Biochemist: The target is a DUF411 domain-containing protein from Burkholderiales.

Target sequence: MLRVGRAMAAGGVAWGLGAWPGWVGAQQRPQVEIWKGPSCECCHDWMAHLRRHGLDIGPVHDEGNTEARQRLGIPLRLGSCHTGWVMGYALEGHVPAEDVWRLLRERPDAAGLAVPGMPVGSPGMDGAAYQGRRDPFAVLLVDRQGRTRVWRQVG

Starting minibinder: DLDNFEFDSDNPNVVLTDWNMLKGYYLKHGANSKKGKKRFKRQKKKFKKKIKTFDKEDQEILRSHIQ

Computed backbone of the complex, before any changes:
């Protein structure tokens, strides 16, 4: 029985499935590099949101995001308290992880995504401290010339 | 220091970065207290005064971030 064919039914299938899904998942775990102010609590809350949704945090620079925003092609009008970089795309502000994943699947020819300011109810601007307040906001796709279109309307 | 913060830069990108940091702190910690509301009102007045030192295009952009 163990000598032929049936050994893969015992534990190999479970370990094989774990190895295959885990192997693929580990190779697909994107790293988000972060620029933020040194005491930015909403930035930390956003990073925790990303971690909960399968995105890893790469290097964190806590000297502010002014230089990174400009260098990565996000115009001033779209500015927020932090800037991220993932797989060739800028992430300005409290971009939901689901929109990051869609960005990485669709891979548009663009600079990245932006959520201007810090809308209450966006990831990292939510929870008990905000007492259930939820303002509508847009996730914007930013082209290489700094022009925008609505990627997804939230609320 | 939140009570003594000043908008000293002539670079509108730095000024916006600083404003977003102050607003983020206010929205999380200050919005439900009299002291926090008063502090933010002072910070907002300073921001509005600083906005007027920039050209019209930058003023329009920065004003859109007040709320």
């Amino acid at each position: 029985m163990l000598r032929v064919g049936r050994a893969m039914a015992a534990g190999g299938v479970a370990w094989g499935l774990g190895a295959w899904p885990g192997w693929v998942g580990a190779q697909q775990r994107p790293q988000v590099e972060i620029w933020k102010g040194p005491s930015c609590e909403c930035c930390h809350d956003w990073m925790a949101h990303l971690r909960r949704h399968g995105l890893d945090i790469g290097p964190v620079h806590d000297e502010g995001n002014t230089e990174a925003r400009q260098r990565l092609g996000i115009p001033l009008r779209l500015g927020s308290c932090h800037t991220g970089w993932v797989m060739g795309y800028a992430l300005e502000g409290h971009v939901p992880a689901e929109d990051v994943w869609r960005l990485l699947r669709e891979r548009p020819d663009a600079a990245g995504l932006a959520v201007p300011g810090m809308p209450v109810g966006s990831p990292g601007m939510d929870g008990a401290a905000y007492q259930g307040r939820r303002d509508p906001f847009a996730v914007l796709l930013v082209d290489r010339q700094g022009r925008t279109r609505v990627w997804r309307q939230v609320g | 220091d939140l009570d003594n913060f000043e908008f000293d830069s002539d670079n509108p990108n730095v000024v916006l970065t600083d404003w977003n940091m102050l607003k983020g702190y206010y929205l999380k910690h200050g919005a439900n207290s009299k002291k926090g509301k008063k502090r933010f009102k002072r910070q907002k007045k300073k921001f509005k005064k600083k906005i007027k030192t920039f050209d019209k295009e930058d003023q329009e952009i920065l004003r859109s971030h007040i709320q």

Structural biologist: All structures and outcomes here are computed predictions, untested by experiment.

Biochemist: What does K28M do in the first trial?

Structural biologist: The calculation strongly disfavors it. Lys28, in the binder's first helix, forms salt bridges with the target's Glu41 and Asp45 and lies against its Tyr130. With methionine, no reliable binding pose emerges, plausibly because those acids lose their positive partner. The starting design remains our reference.

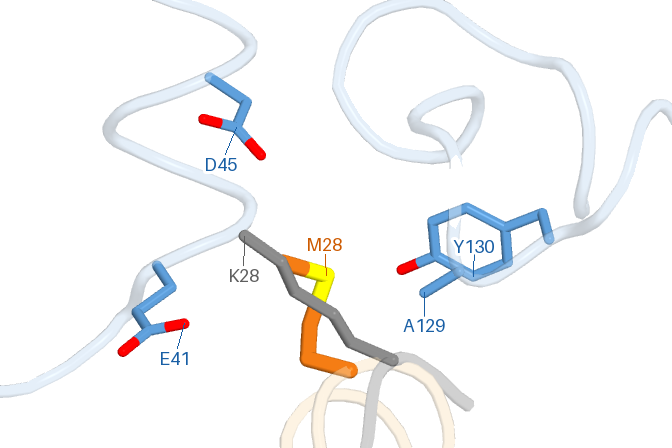
K28M near target Glu41, Asp45 and Tyr130, with the old side chain gray, the new one orange and target residues blue. These views use one predicted model apiece and draw its polar contacts as dashes; only those that persist from model to model count as bonds in the text.

Biochemist: And L16K?

Structural biologist: Predicted binding is greatly reduced. Binder Leu16, in the same helix, rests against target Leu76 and Gly79, whereas the lysine variant has no dependable placement. A positive charge may be unwelcome so near the target's Arg69.

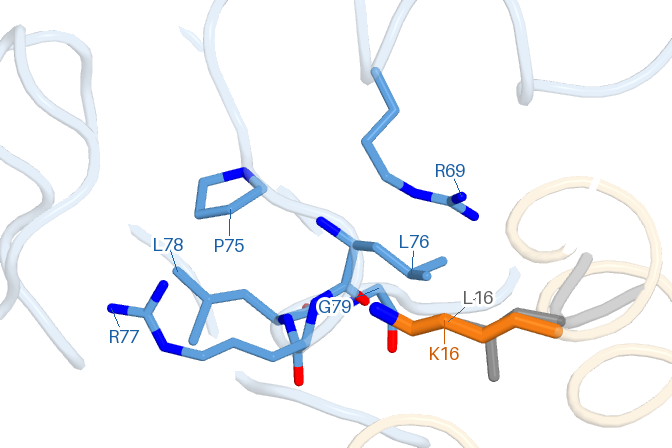
L16K, overlaid on the earlier pose, near target Arg69, Leu76 and Gly79.

Biochemist: What about N13L with A31V?

Structural biologist: The pair is far inferior by the score. Leucine meets target Thr66, Gln70 and Leu76 just as asparagine does, and binder loop position 31 has no lasting contact either way. Binder Pro12 leaves target Leu76 and binder Leu16 leaves Gly79, but neither mutation can be singled out.

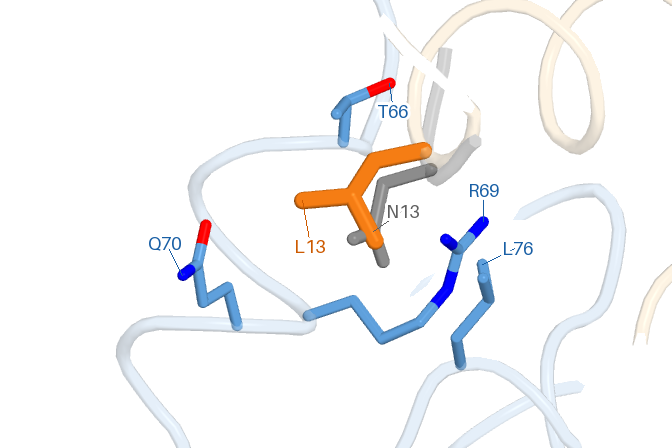
N13L beside target Thr66, Gln70 and Leu76.

Biochemist: How does M21E fare?

Structural biologist: The modelled interface improves, making this the reference. Methionine, in the first helix, only grazes target Gly37, and glutamate grazes Gly37 and Pro38. Binder Asn32 gains a hydrogen bond to the target's Ala129 backbone, but that also appears in the previous trial, so the contacts leave the gain largely unexplained.

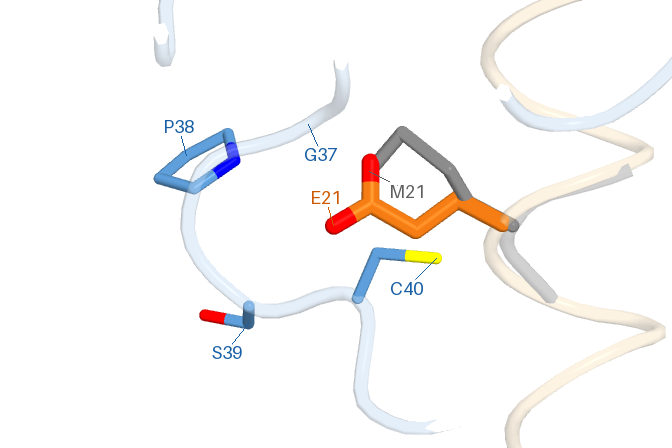
M21E near target Gly37 and Pro38.

Biochemist: What happens with N32D?

Structural biologist: It is disfavored by the calculation. In a binder loop, Asn32 bonds to the target's Ala129 backbone and touches Gln131; aspartate hydrogen-bonds only to Gln131. Asparagine can donate a hydrogen bond and aspartate ordinarily cannot, which may be the difference.

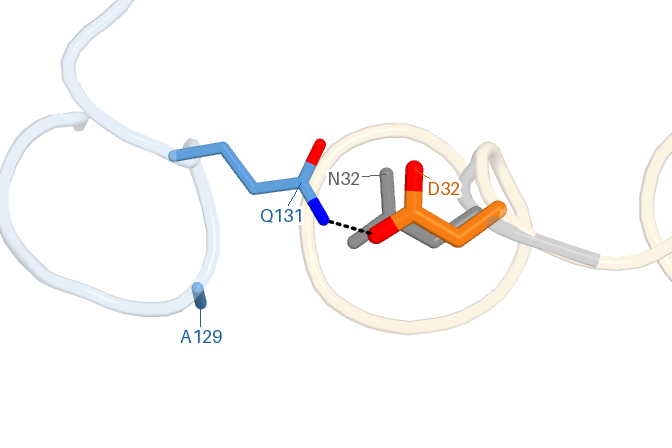
N32D beside target Ala129 and Gln131.

Biochemist: And E21M together with K28F?

Structural biologist: That is predicted to be severely damaging, and no convincing pose remains. Position 21 reverts to methionine, while phenylalanine cannot replace the lysine's salt bridges to target Glu41 and Asp45. The outcome echoes K28M, though this trial does not separate its two mutations.

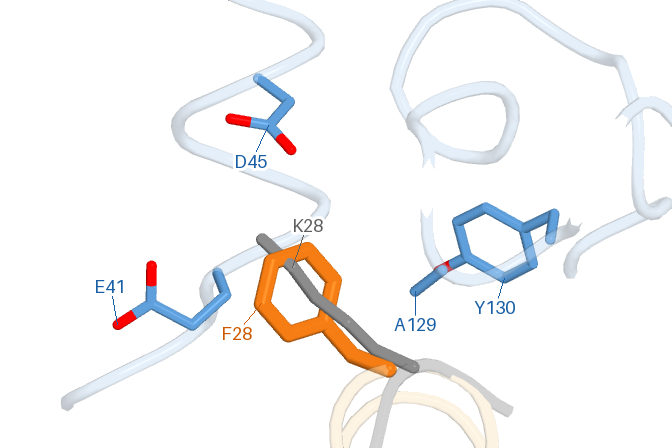
K28F near target Glu41, Asp45 and Tyr130.

Biochemist: What comes of H65F?

Structural biologist: Predicted binding is improved, and the mutation joins the reference. His65, in the binder's third helix, hydrogen-bonds to the target's Arg77 backbone and touches Gly79. Phenylalanine gives up the bond but covers Arg77, Gly79 and Gly117, while binder Leu62 reaches target Leu76. Glycines leave backbone exposed, which probably suits a broad, flat ring.

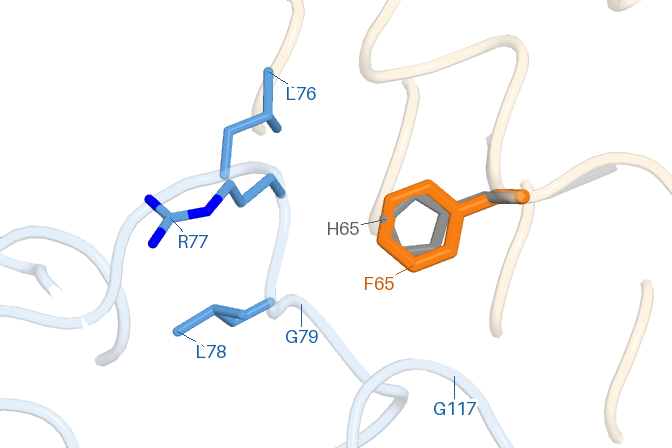
H65F beside target Arg77, Gly79 and Gly117.

Biochemist: Next, N11D with H29N?

Structural biologist: This variant is superior by the score and becomes the reference. Binder loop position 11 has no persistent contact before or after. In the first helix, Asn29 keeps histidine's hydrogen bond to target Glu41 with less packing. Binder Pro12 meets target Leu76, and binder Asn13 bonds to Gln70, although binder Lys28 loses its Glu41 salt bridge. Which mutation helps is unresolved.

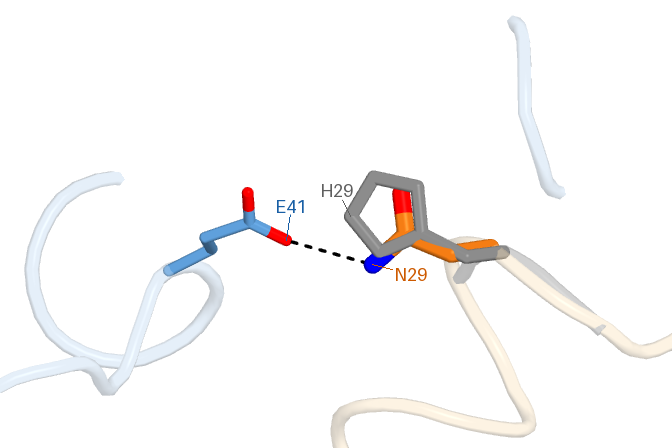
H29N beside target Glu41.

Biochemist: What does L16N give?

Structural biologist: Predicted binding is essentially unchanged, so leucine stays. Asparagine still touches target Leu76, loses Gly79 and adds a hydrogen bond to Arg69, while binder Asn13 switches its bonding from Gln70 to Arg69. The position apparently accepts a neutral polar group, unlike the longer, charged lysine.

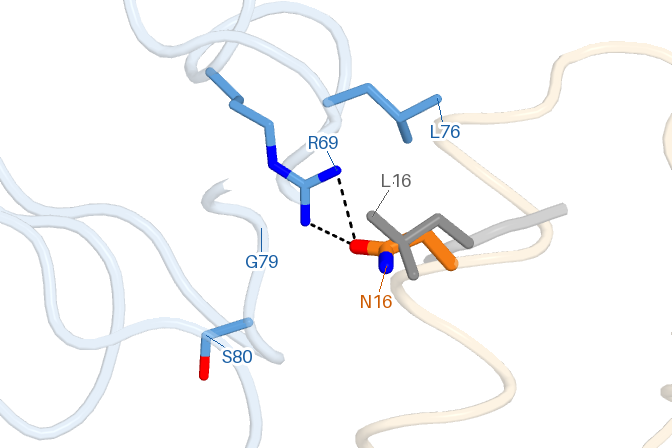
L16N near target Arg69, Leu76 and Gly79.

Biochemist: And N32V?

Structural biologist: The modelled interface deteriorates. Valine's side chain cannot reproduce the bond to the target's Ala129 backbone and merely brushes Gln131. Together with the aspartate result, this suggests a preference for a hydrogen-bond donor.

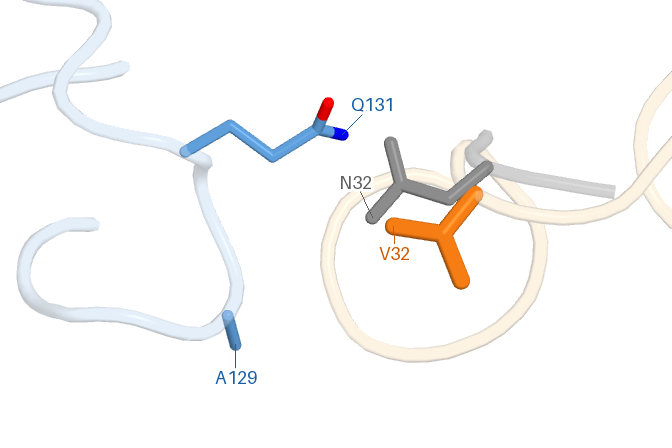
N32V near target Ala129 and Gln131.

Biochemist: How about I61D?

Structural biologist: It is predicted to be tolerated, without displacing the reference. Aspartate lies against target Leu76 and Arg77 as isoleucine does, and binder Asp58, also in the third helix, meets Leu76. The nearby arginine may offset the loss of hydrophobic surface.

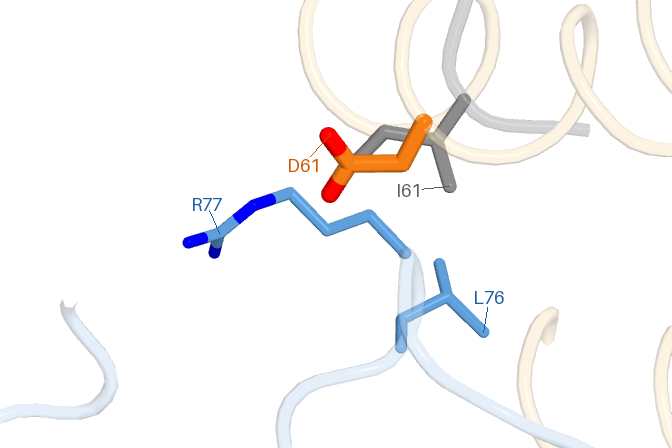
I61D beside target Leu76 and Arg77.

Biochemist: What follows from G24F with D58N?

Structural biologist: The calculation heavily disfavors them. Binder Gly24 scarcely reaches target Met118, whereas phenylalanine presses against Glu41, Cys42, Met118 and Met125. Binder position 58 only skims Leu76 either way. Binder Asn20 loses its bond to target Ser80, and binder Leu27 leaves Met125. The ring may crowd the first helix despite its added contacts, but D58N could contribute too.

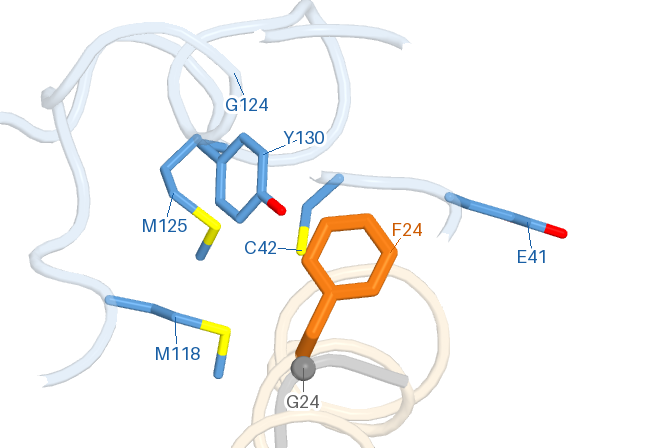
G24F among target Glu41, Cys42, Met118 and Met125.

Biochemist: What about F65V?

Structural biologist: Predicted binding is sharply reduced. The ring's contacts with target Arg77, Gly79 and Gly117 vanish, and valine makes no consistent ones. Hydrophobicity alone seems insufficient without the reach of histidine or phenylalanine.

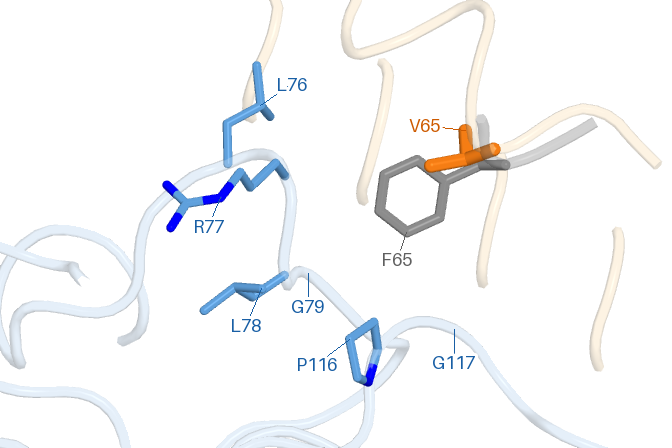
F65V near target Arg77, Gly79 and Gly117.

Biochemist: And N29R combined with F65S?

Structural biologist: The combination is much inferior by the score. Arginine turns the hydrogen bond with target Glu41 into a salt bridge, but serine loses the ring's hold on Arg77, Gly79 and Gly117. That resembles F65V, though arginine's own effect remains unknown.

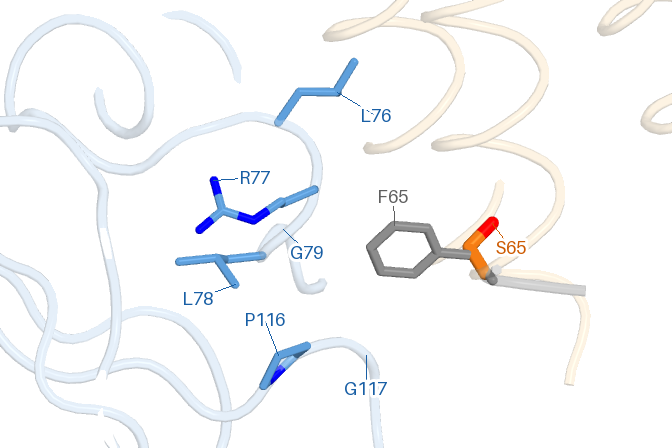
F65S near target Arg77, Gly79 and Gly117.

Biochemist: How does N13Y turn out?

Structural biologist: The modelled interface deteriorates badly. Tyrosine keeps asparagine's contact with target Gln70 and Leu76 but drops the Gln70 hydrogen bond. This spot in the first helix may need a compact polar group, which would also fit the trial containing N13L.

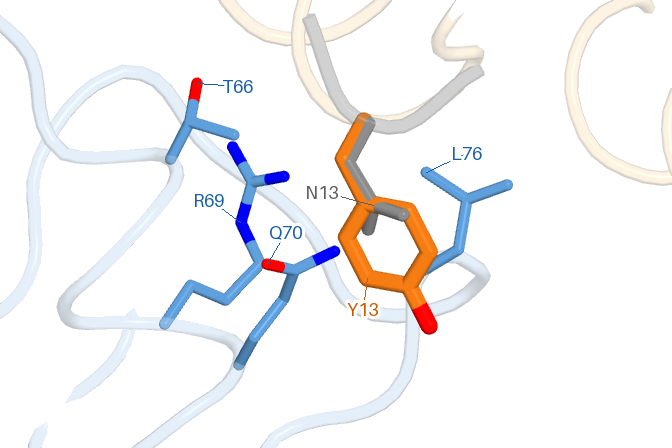
N13Y beside target Gln70 and Leu76.

Biochemist: What is the effect of N20L?

Structural biologist: The score is about level, and asparagine is retained. Midway along the first helix, Asn20 bonds to the target's Ser80 backbone and touches Ser80, Cys81 and Met118. Leucine nestles against Ser80, Gly117 and Met118, so packing may compensate for the bond. Binder Asn32 also loses its Ala129 bond, suggesting that it is not always essential.

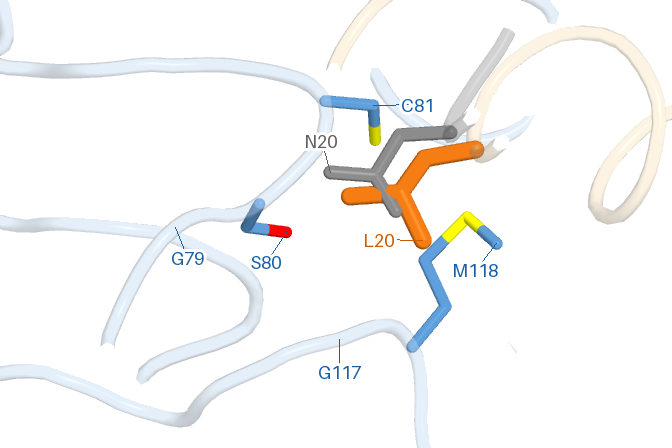
N20L among target Ser80, Cys81, Gly117 and Met118.

Biochemist: And K28I?

Structural biologist: It is predicted to be highly damaging. Isoleucine touches target Glu41 and Cys42 but gives up the Asp45 salt bridge and the Tyr130 contact. Like methionine and phenylalanine, it offers this acidic patch no charge, the likely common cause.

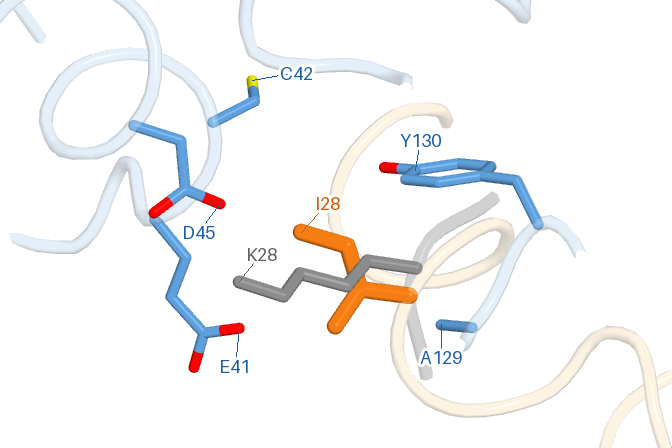
K28I near target Glu41, Cys42, Asp45 and Tyr130.

Biochemist: What does V14A do?

Structural biologist: Predicted binding hardly shifts, and the reference stands. Both valine and alanine only graze target Thr66, so this first-helix side chain probably contributes little.

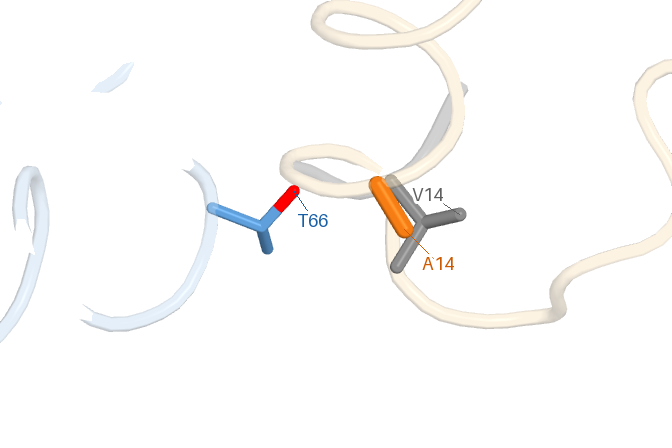
V14A near target Thr66.

Biochemist: And L27K?

Structural biologist: The calculation disfavors it by a wide margin. Binder Leu27 sits against target Val120 and Met125. Lysine keeps those contacts and bonds to the Met118 backbone, while binder Asn20 loses its Ser80 bond. Placing a charge on this greasy patch probably costs more than the new bond repays.

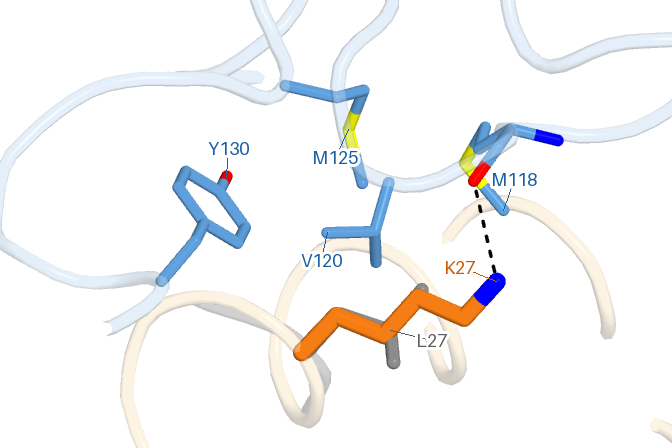
L27K beside target Met118, Val120 and Met125.

Biochemist: Which design comes out best overall?

Structural biologist: The one carrying N11D, M21E, H29N and H65F. It is far superior to the start by the score, with a confidently predicted interface.

Final sequence: DLDNFEFDSDDPNVVLTDWNELKGYYLKNGANSKKGKKRFKRQKKKFKKKIKTFDKEDQEILRSFIQ

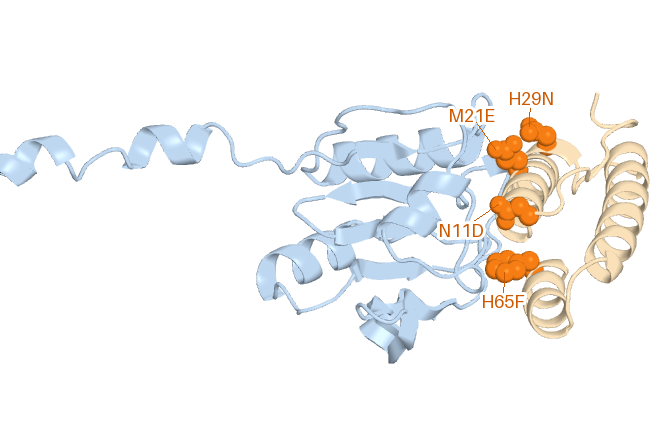
The final complex, with the target pale blue, the binder pale orange and side chains changed from the start as orange spheres.

Biochemist: So what does this target want from a binder?

Structural biologist: The predictions favor a first helix that matches each patch it crosses: positively charged Lys28 by the target's Glu41 and Asp45, hydrophobic Leu27 on Val120 and Met125, and compact, polar Asn13 by Gln70. Binder Thr17 and Asn29 add hydrogen bonds, to target Thr66 and Arg69 and to Glu41 respectively. They also favor an aromatic ring at binder position 65, over target Arg77, Gly79 and Gly117, along with asparagine at 32 and, for unclear reasons, glutamate at 21.

There is latitude at binder positions 16 and 20, where leucine and asparagine both serve, and at 14 and 61. The calculations argue against hydrophobic replacements at 28, lysine at 16 or 27, small side chains at 65, valine or aspartate at 32, and bulk at 13 or possibly 24.